Engineer: A leucine in one of the target's loops is surrounded by binder side chains. The target is a DUF3575 domain-containing protein from a Bacteroidales bacterium: MIKRVLTVFVFLSFTSLIASAQQAASNDDKPRRWFVGGNLGLMIGNVTLIDVSPFVGYMLSERFAVGLGATYKYYHIKNYHFDNYQNRYYHFRSHIYGGPVFARYYISRDFFAHSEYEFLRFRNEIYVDNPSDQRYDRQYVTENVHSMFVGGGYRQRFGSGNAFEIMLLWNLNETLNSPYNNPVIRMGFAIGL

The starting binder is a nanobody, numbered sequentially along its chain: EVQLQASGGGFVQPGGSLRLSCAASGYTSPYLGVGWFRQAPGKEREFVSAINLVGSDKTYYADSVKGRFTISRDNSKNTVYLQMNSLRAEDTATYYCAPLISFEQVKRPDRIAYWGQGTQVTVSS

The two are predicted to dock like this:
Amino acid sequence: MIKRVLTVFVFLSFTSLIASAQQAASNDDKPRRWFVGGNLGLMIGNVTLIDVSPFVGYMLSERFAVGLGATYKYYHIKNYHFDNYQNRYYHFRSHIYGGPVFARYYISRDFFAHSEYEFLRFRNEIYVDNPSDQRYDRQYVTENVHSMFVGGGYRQRFGSGNAFEIMLLWNLNETLNSPYNNPVIRMGFAIGL
Amino acid sequence: EVQLQASGGGFVQPGGSLRLSCAASGYTSPYLGVGWFRQAPGKEREFVSAINLVGSDKTYYADSVKGRFTISRDNSKNTVYLQMNSLRAEDTATYYCAPLISFEQVKRPDRIAYWGQGTQVTVSS
Repeated sequence: MIKRVLTVFVFLSFTSLIASAQQAASNDDKPRRWFVGGNLGLMIGNVTLIDVSPFVGYMLSERFAVGLGATYKYYHIKNYHFDNYQNRYYHFRSHIYGGPVFARYYISRDFFAHSEYEFLRFRNEIYVDNPSDQRYDRQYVTENVHSMFVGGGYRQRFGSGNAFEIMLLWNLNETLNSPYNNPVIRMGFAIGL
Repeated sequence: EVQLQASGGGFVQPGGSLRLSCAASGYTSPYLGVGWFRQAPGKEREFVSAINLVGSDKTYYADSVKGRFTISRDNSKNTVYLQMNSLRAEDTATYYCAPLISFEQVKRPDRIAYWGQGTQVTVSS
């Protein structure tokens, strides 16, 4: 229940931020070069993944954009830890945060090339055996992950300056702690300002 | 407490192959991956290979074994394997598997709190 409330609060916060950006852009008499958007992901089951990844970009030219974003992912595995002292299971939880910087070239109206550097910091909730006290102690362990993506995407434009996007990316920096398997499929949306 | 046990060691001639197994001897405590390490007599314990068990199945190998050893897992049996091919005399060691609560432990094995019993691999003519 509390996790569901926090998820709705984060979602509502993102929508408020997008609405505020649109309000600011509509009051500006300059050509619109800014865009905002997000990538969203949801997987539910024995393994749950929630991915909320807003971004902002700027068209440096008619075809070339740069941008940056903020990423939050929640990763949850049911009954990953068993506590022999209390005969119960604990879940594995990972809070992942960071964000990308990216560059994008629109090859055509609907197709684009994309390159991206992403930094993610994992905060893994683990339970460590304490045999002297016959209990498990909760600890947090951090991992830092650097990814370098290259690839391309397609956007389905709608309305004035809005699009749904799908990308096919390849991570050039495959490390042991990487959460990604190549190829990477990413879905999102963008709203022109 | 250590929850992982290495098995499958033995005697093998140079150029031969051997498959080691790493399985829970009871219930396993929380870990992000499994690392294989080895220790030859009179030497420090050294990293061999590791696998990420949380989502990605990424693998990593020490340079001395890359191309010869393959780490994998069996999801149905919750077991991690180390397939060792083209074995050499310098591969003779006691091999251990250990749970990794952080992937930094690959470089810092002194941070691994629990070690299981190892399995002896001997490569000789």

Analyst: That is the target's Leu176, part of a site that also spans strands rich in aromatic residues. Every structure and outcome here is computed, with no measured affinity behind it. Each mutant is compared with the template, the best binder so far.

Engineer: Do Asn52 to Trp and Thr59 to Met, in CDR2, leave binding intact?

Analyst: No, predicted binding is badly impaired, with no reliable pose. Asn52 hydrogen-bonds to the target's Leu176 backbone, which Thr59 only grazes. A bulky indole probably cannot replace that bond, though either substitution could be responsible.

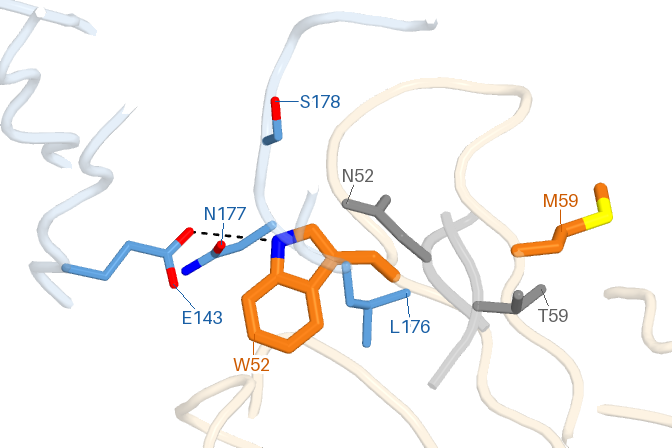
Asn52 to Trp and Thr59 to Met near target Leu176, with old side chains gray, new ones orange and target residues blue. Only one of the repeated predictions is pictured each time, with dashes for its possible hydrogen bonds; the text follows the consensus of the predictions, so the two can differ.

Engineer: Is the CDR1 mutant with Tyr27 to Phe and Ser29 to Tyr a stronger binder?

Analyst: No, it is predicted to be weaker. Tyr27 rests against the target's His81, Phe82 and Tyr89, whereas Phe27 makes no lasting contact. Position 29 merely trades a glancing touch on target His81 for one on Tyr80.

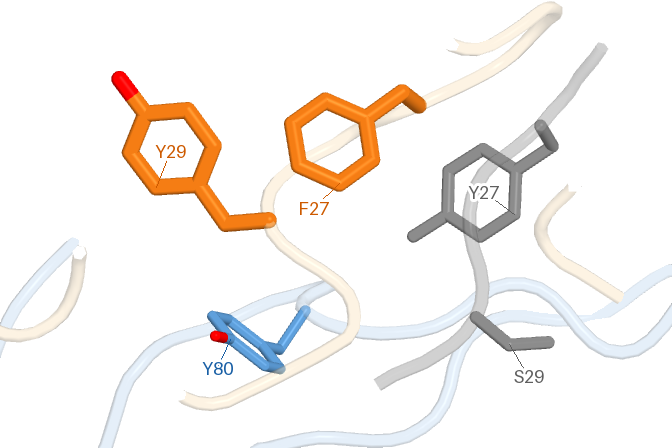
Tyr27 to Phe and Ser29 to Tyr near target Tyr80, with the old binder overlaid on the new pose.

Engineer: Do Ser29 to Ile and Leu32 to Asn reduce affinity?

Analyst: Yes, predicted affinity falls sharply, and the pose becomes uncertain. Ser29 hardly touches the target, but Leu32 packs against its Phe92 and Asn124. A polar amide may suit that aromatic neighbor poorly.

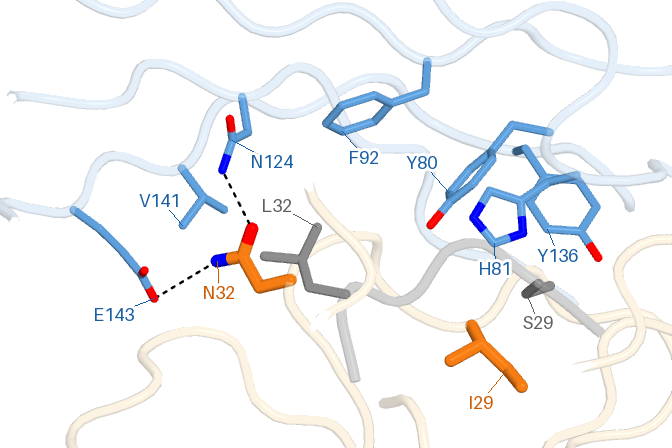
Leu32 to Asn and Ser29 to Ile near target His81, Phe92 and Asn124.

Engineer: Does binding hold up with Ile101 to Val and Tyr114 to Lys, in CDR3?

Analyst: No, it is predicted to suffer. Ile101 meets the target's Ile126, while the shorter valine only brushes Glu143. Neither residue at 114 makes steady contact, and the binder's Leu32 loses target Asn124.

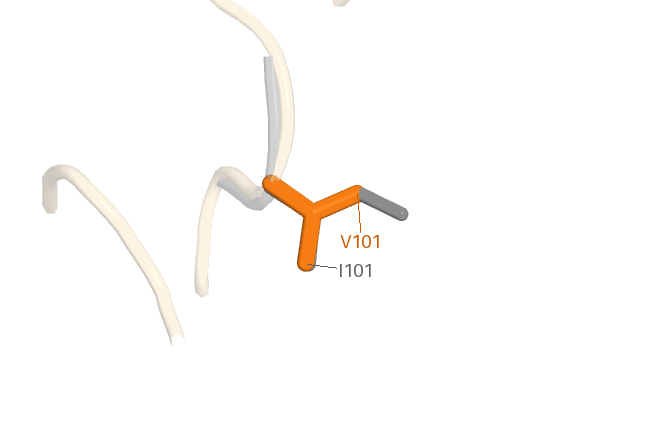
Ile101 to Val, with the old binder overlaid on the new pose and no target residue close enough to draw.

Engineer: Do Pro30 to Ile and Asn52 to Asp make a stronger binder?

Analyst: No, a far weaker one in the prediction, without a dependable pose. Pro30 lies against the target's His81 and Tyr127 and may stiffen CDR1. Aspartate lacks asparagine's hydrogen-bond donor, which could matter at the target's Leu176 backbone.

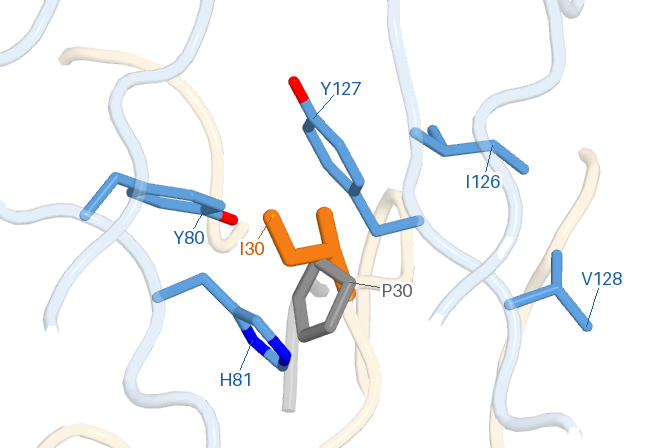
Pro30 to Ile near target Tyr80, His81 and Tyr127.

Engineer: Do Gly26 to Trp and Val54 to Ile lower affinity?

Analyst: No, they raise predicted affinity, and this becomes the template. Gly26 has no stable contact, but Trp26 reaches the target's Phe82. Val54 packs against target Tyr75 and Phe92; Ile54 keeps Phe92, adds Tyr80 and bonds to Tyr75 through its backbone. The binder's Tyr31 gains target His81, Val128 and Asp129, while Pro30 loses His81. Larger nonpolar side chains seem to cover these rings better.

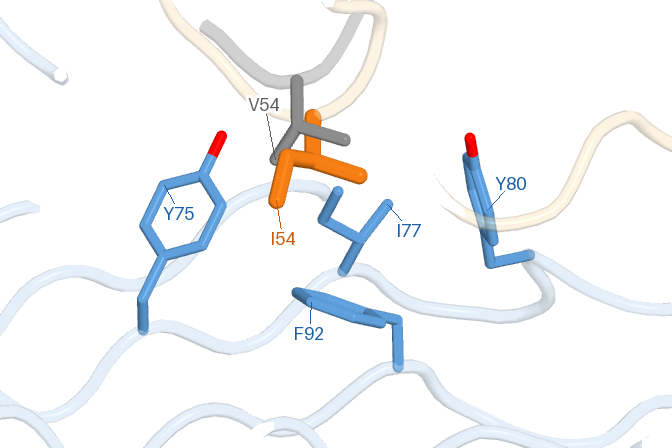
Val54 to Ile among target Tyr75, Ile77, Tyr80 and Phe92.

Engineer: Do Leu32 to Ile and Gly55 to Met preserve binding?

Analyst: Yes, and they are predicted to improve it, so both carry forward. Gly55 only skims the target's Tyr75, whereas Met55 spreads across Tyr75, Ile96, Phe122 and Pro179. Ile32 keeps target Phe92 but loses Asn124 and Glu143, and other contacts shift. A flexible methionine filling that hydrophobic patch is the likelier contributor, though it is not isolated.

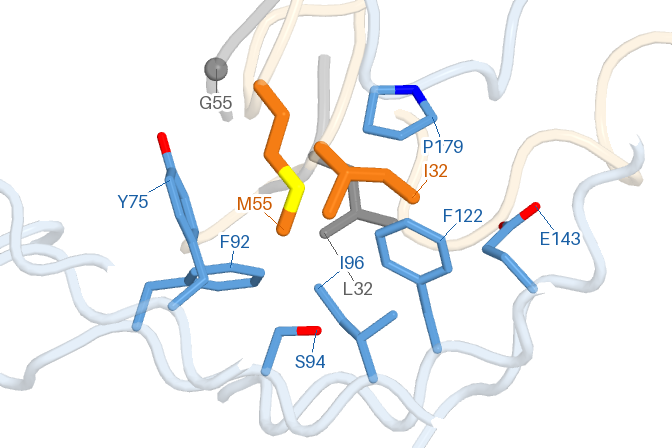
Leu32 to Ile and Gly55 to Met near target Tyr75, Phe92, Ile96, Phe122 and Pro179.

Engineer: Does the mutant with Ile101 to Leu and Ser102 to Gly beat the template?

Analyst: No, modelled binding is weaker. Leucine retains the contact with the target's Ile126, but glycine has no hydroxyl for Ser102's hydrogen bond to target Glu143, a plausible cause.

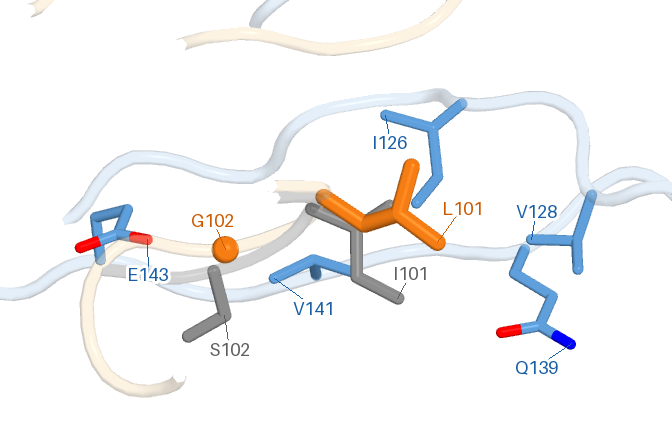
Ile101 to Leu and Ser102 to Gly near target Ile126, Val141 and Glu143.

Engineer: Do Leu53 to Ile and Ser56 to Thr cost affinity?

Analyst: Yes, predicted affinity drops. Position 53 goes from no steady contact to grazing the target's Tyr80. Thr56 keeps serine's contacts with target Ser178 and Pro179 and adds Tyr180 and Asn181. However, the binder's Met55 loses target Ile96, and Asp57 its bond to Asn181. The contacts do not clearly explain the result.

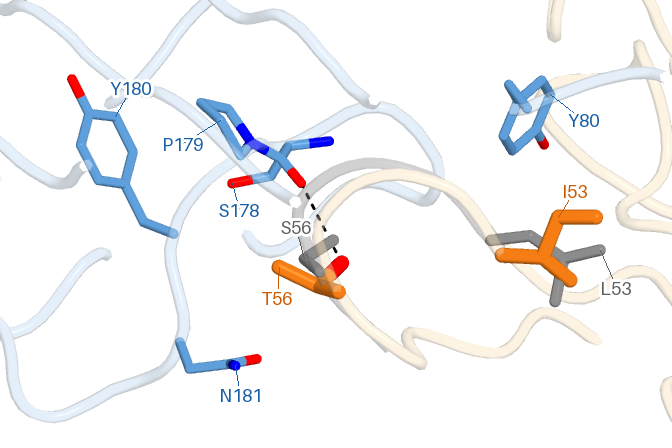
Ser56 to Thr and Leu53 to Ile near target Tyr80 and Ser178 through Asn181.

Engineer: Does binding survive Phe103 to Ile and Tyr114 to Pro?

Analyst: No, the prediction shows severe impairment and no trustworthy pose. Phe103 lies against the target's Glu143, Leu176 and Asn177, and its backbone bonds to Glu143. In this template Tyr114 bonds to the target's Asp129 backbone. Isoleucine may not span the ring's footprint, and proline may distort CDR3.

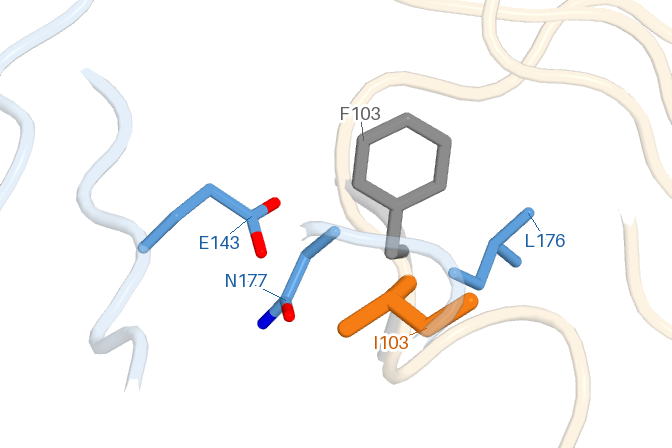
Phe103 to Ile near target Glu143, Leu176 and Asn177, with the mutant overlaid on the earlier pose.

Engineer: Is binding stronger with Met55 to Val and Ser102 to Lys?

Analyst: No, it is predicted to be much weaker. Valine retains only Pro179 from methionine's patch on the target. Lys102 packs against target Val141 and Glu143 and bonds to the Thr142 backbone, but forms no salt bridge in place of serine's bond. The binder's Ser56 also loses its hold. Reach at 55 probably matters.

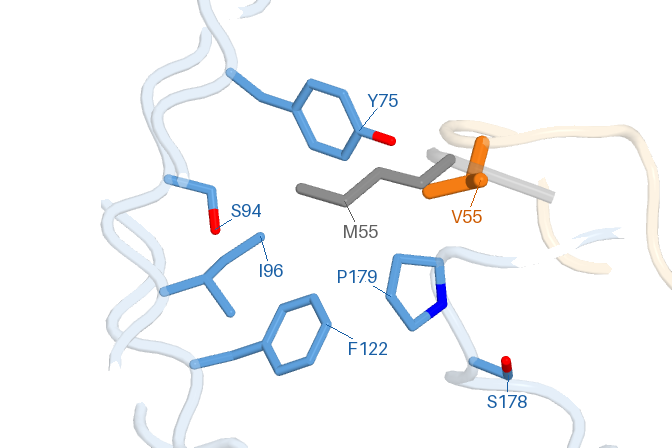
Met55 to Val near target Tyr75, Ile96, Phe122 and Pro179.

Engineer: Do Ser56 to Asp and Tyr114 to Phe reduce affinity?

Analyst: Yes, greatly, as computed. Asp56 loses serine's contacts with the target's Ser178 and Pro179, and Phe114 loses the bond to its Asp129 backbone. Both substitutions remove a hydroxyl donor, so either could be the cause.

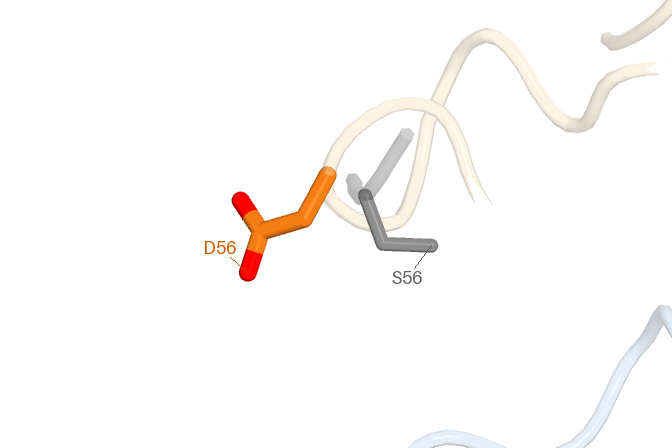
Ser56 to Asp, with the old binder overlaid on the new pose and no target residue close enough to draw.

Engineer: Do Leu53 to Tyr and Lys58 to Leu leave binding intact?

Analyst: Yes, predicted binding improves, making this the template. Leu58 gives up lysine's salt bridge to the target's Glu174 and its Leu176 contact, and packs against Glu174 and Ser178. Tyr53 reaches target Tyr80 only faintly, while the binder's Ser29 and Pro30 now engage that residue. The salt bridge appears dispensable, but the source of the gain is unclear.

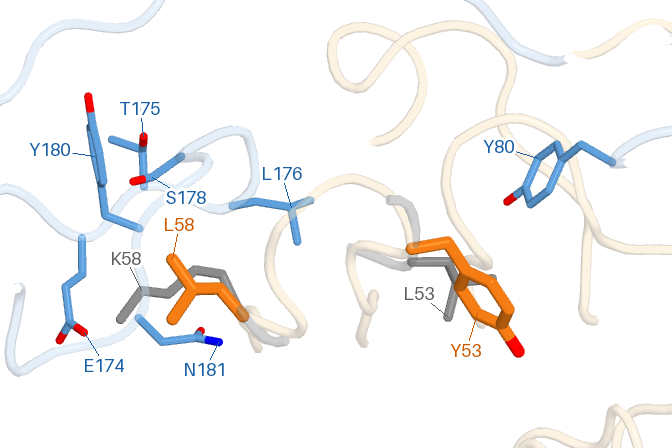
Lys58 to Leu and Leu53 to Tyr near target Tyr80, Glu174, Leu176 and Ser178.

Engineer: Is the mutant with Asn52 to Asp and Ile101 to Thr stronger?

Analyst: No, it is predicted to be far weaker, with no settled pose. Asn52 now bonds to the target's backbone at Leu176 and Ser178, and Ile101 touches target Val128. Losing the amide would fit the earlier mutants at 52, though the polar threonine may contribute.

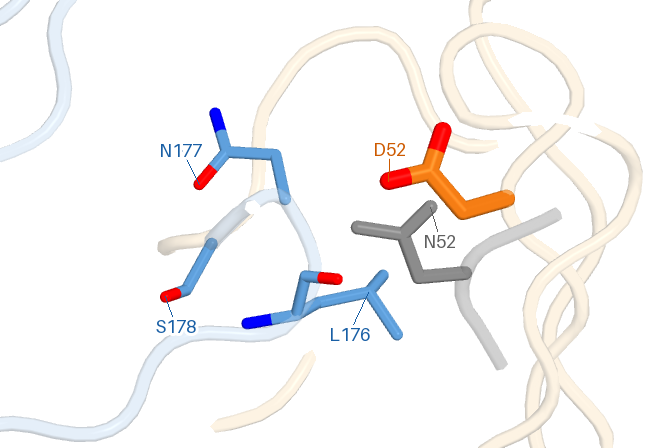
Asn52 to Asp beside target Leu176, Asn177 and Ser178.

Engineer: Do Ser56 to Gly and Phe103 to Met lower affinity?

Analyst: Yes, steeply in the prediction, and no convincing pose emerges. Glycine removes the hydroxyl beside the target's Ser178, and methionine replaces the ring against its Leu176 and Asn177. Their effects cannot be separated.

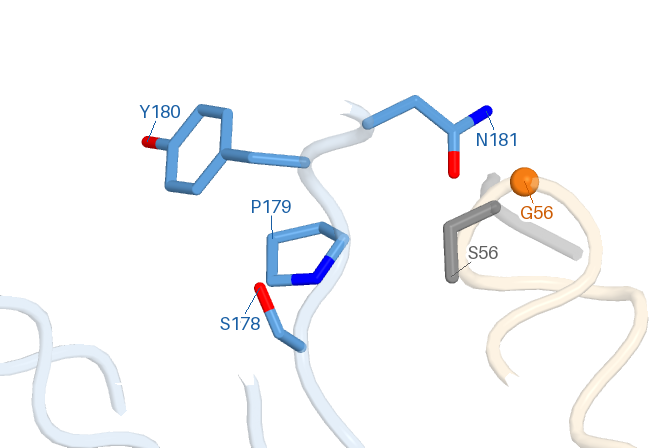
Ser56 to Gly near target Ser178 through Asn181, with the mutant overlaid on the earlier pose.

Engineer: Which design comes out best?

Analyst: The one carrying Trp26, Ile32, Tyr53, Ile54, Met55 and Leu58. It is predicted to bind far better than the start, with a confidently modelled interface: EVQLQASGGGFVQPGGSLRLSCAASWYTSPYIGVGWFRQAPGKEREFVSAINYIMSDLTYYADSVKGRFTISRDNSKNTVYLQMNSLRAEDTATYYCAPLISFEQVKRPDRIAYWGQGTQVTVSS

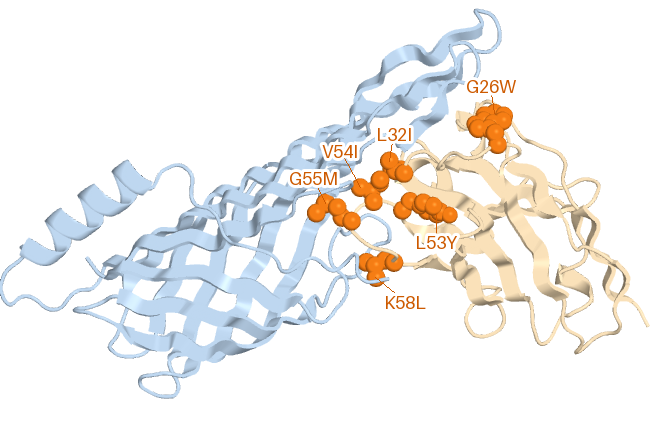
The final complex, with the target pale blue, the binder pale orange and side chains that differ from the start as orange spheres.

Engineer: What does this target want from a binder?

Analyst: The predictions favor hydrophobic coverage of its strands: Trp26 on target Phe82, Ile32 and Ile54 on Phe92, and a long Met55 reaching Tyr75, Ile96 and Phe122. They favor small, neutral hydrogen-bond donors, with Asn52 and Ser56 against the target's Leu176 to Ser178 backbone and Ser102 against Glu143. The binder's Phe103 ring and Ile101 are worth keeping, while 58 needs no charge.

They disfavor aspartate at binder positions 52 or 56, bulk at 52, shortening 55, polar residues at 32 or 101, and losing the ring at 103. Because the substitutions come in pairs, each single-position preference remains an inference.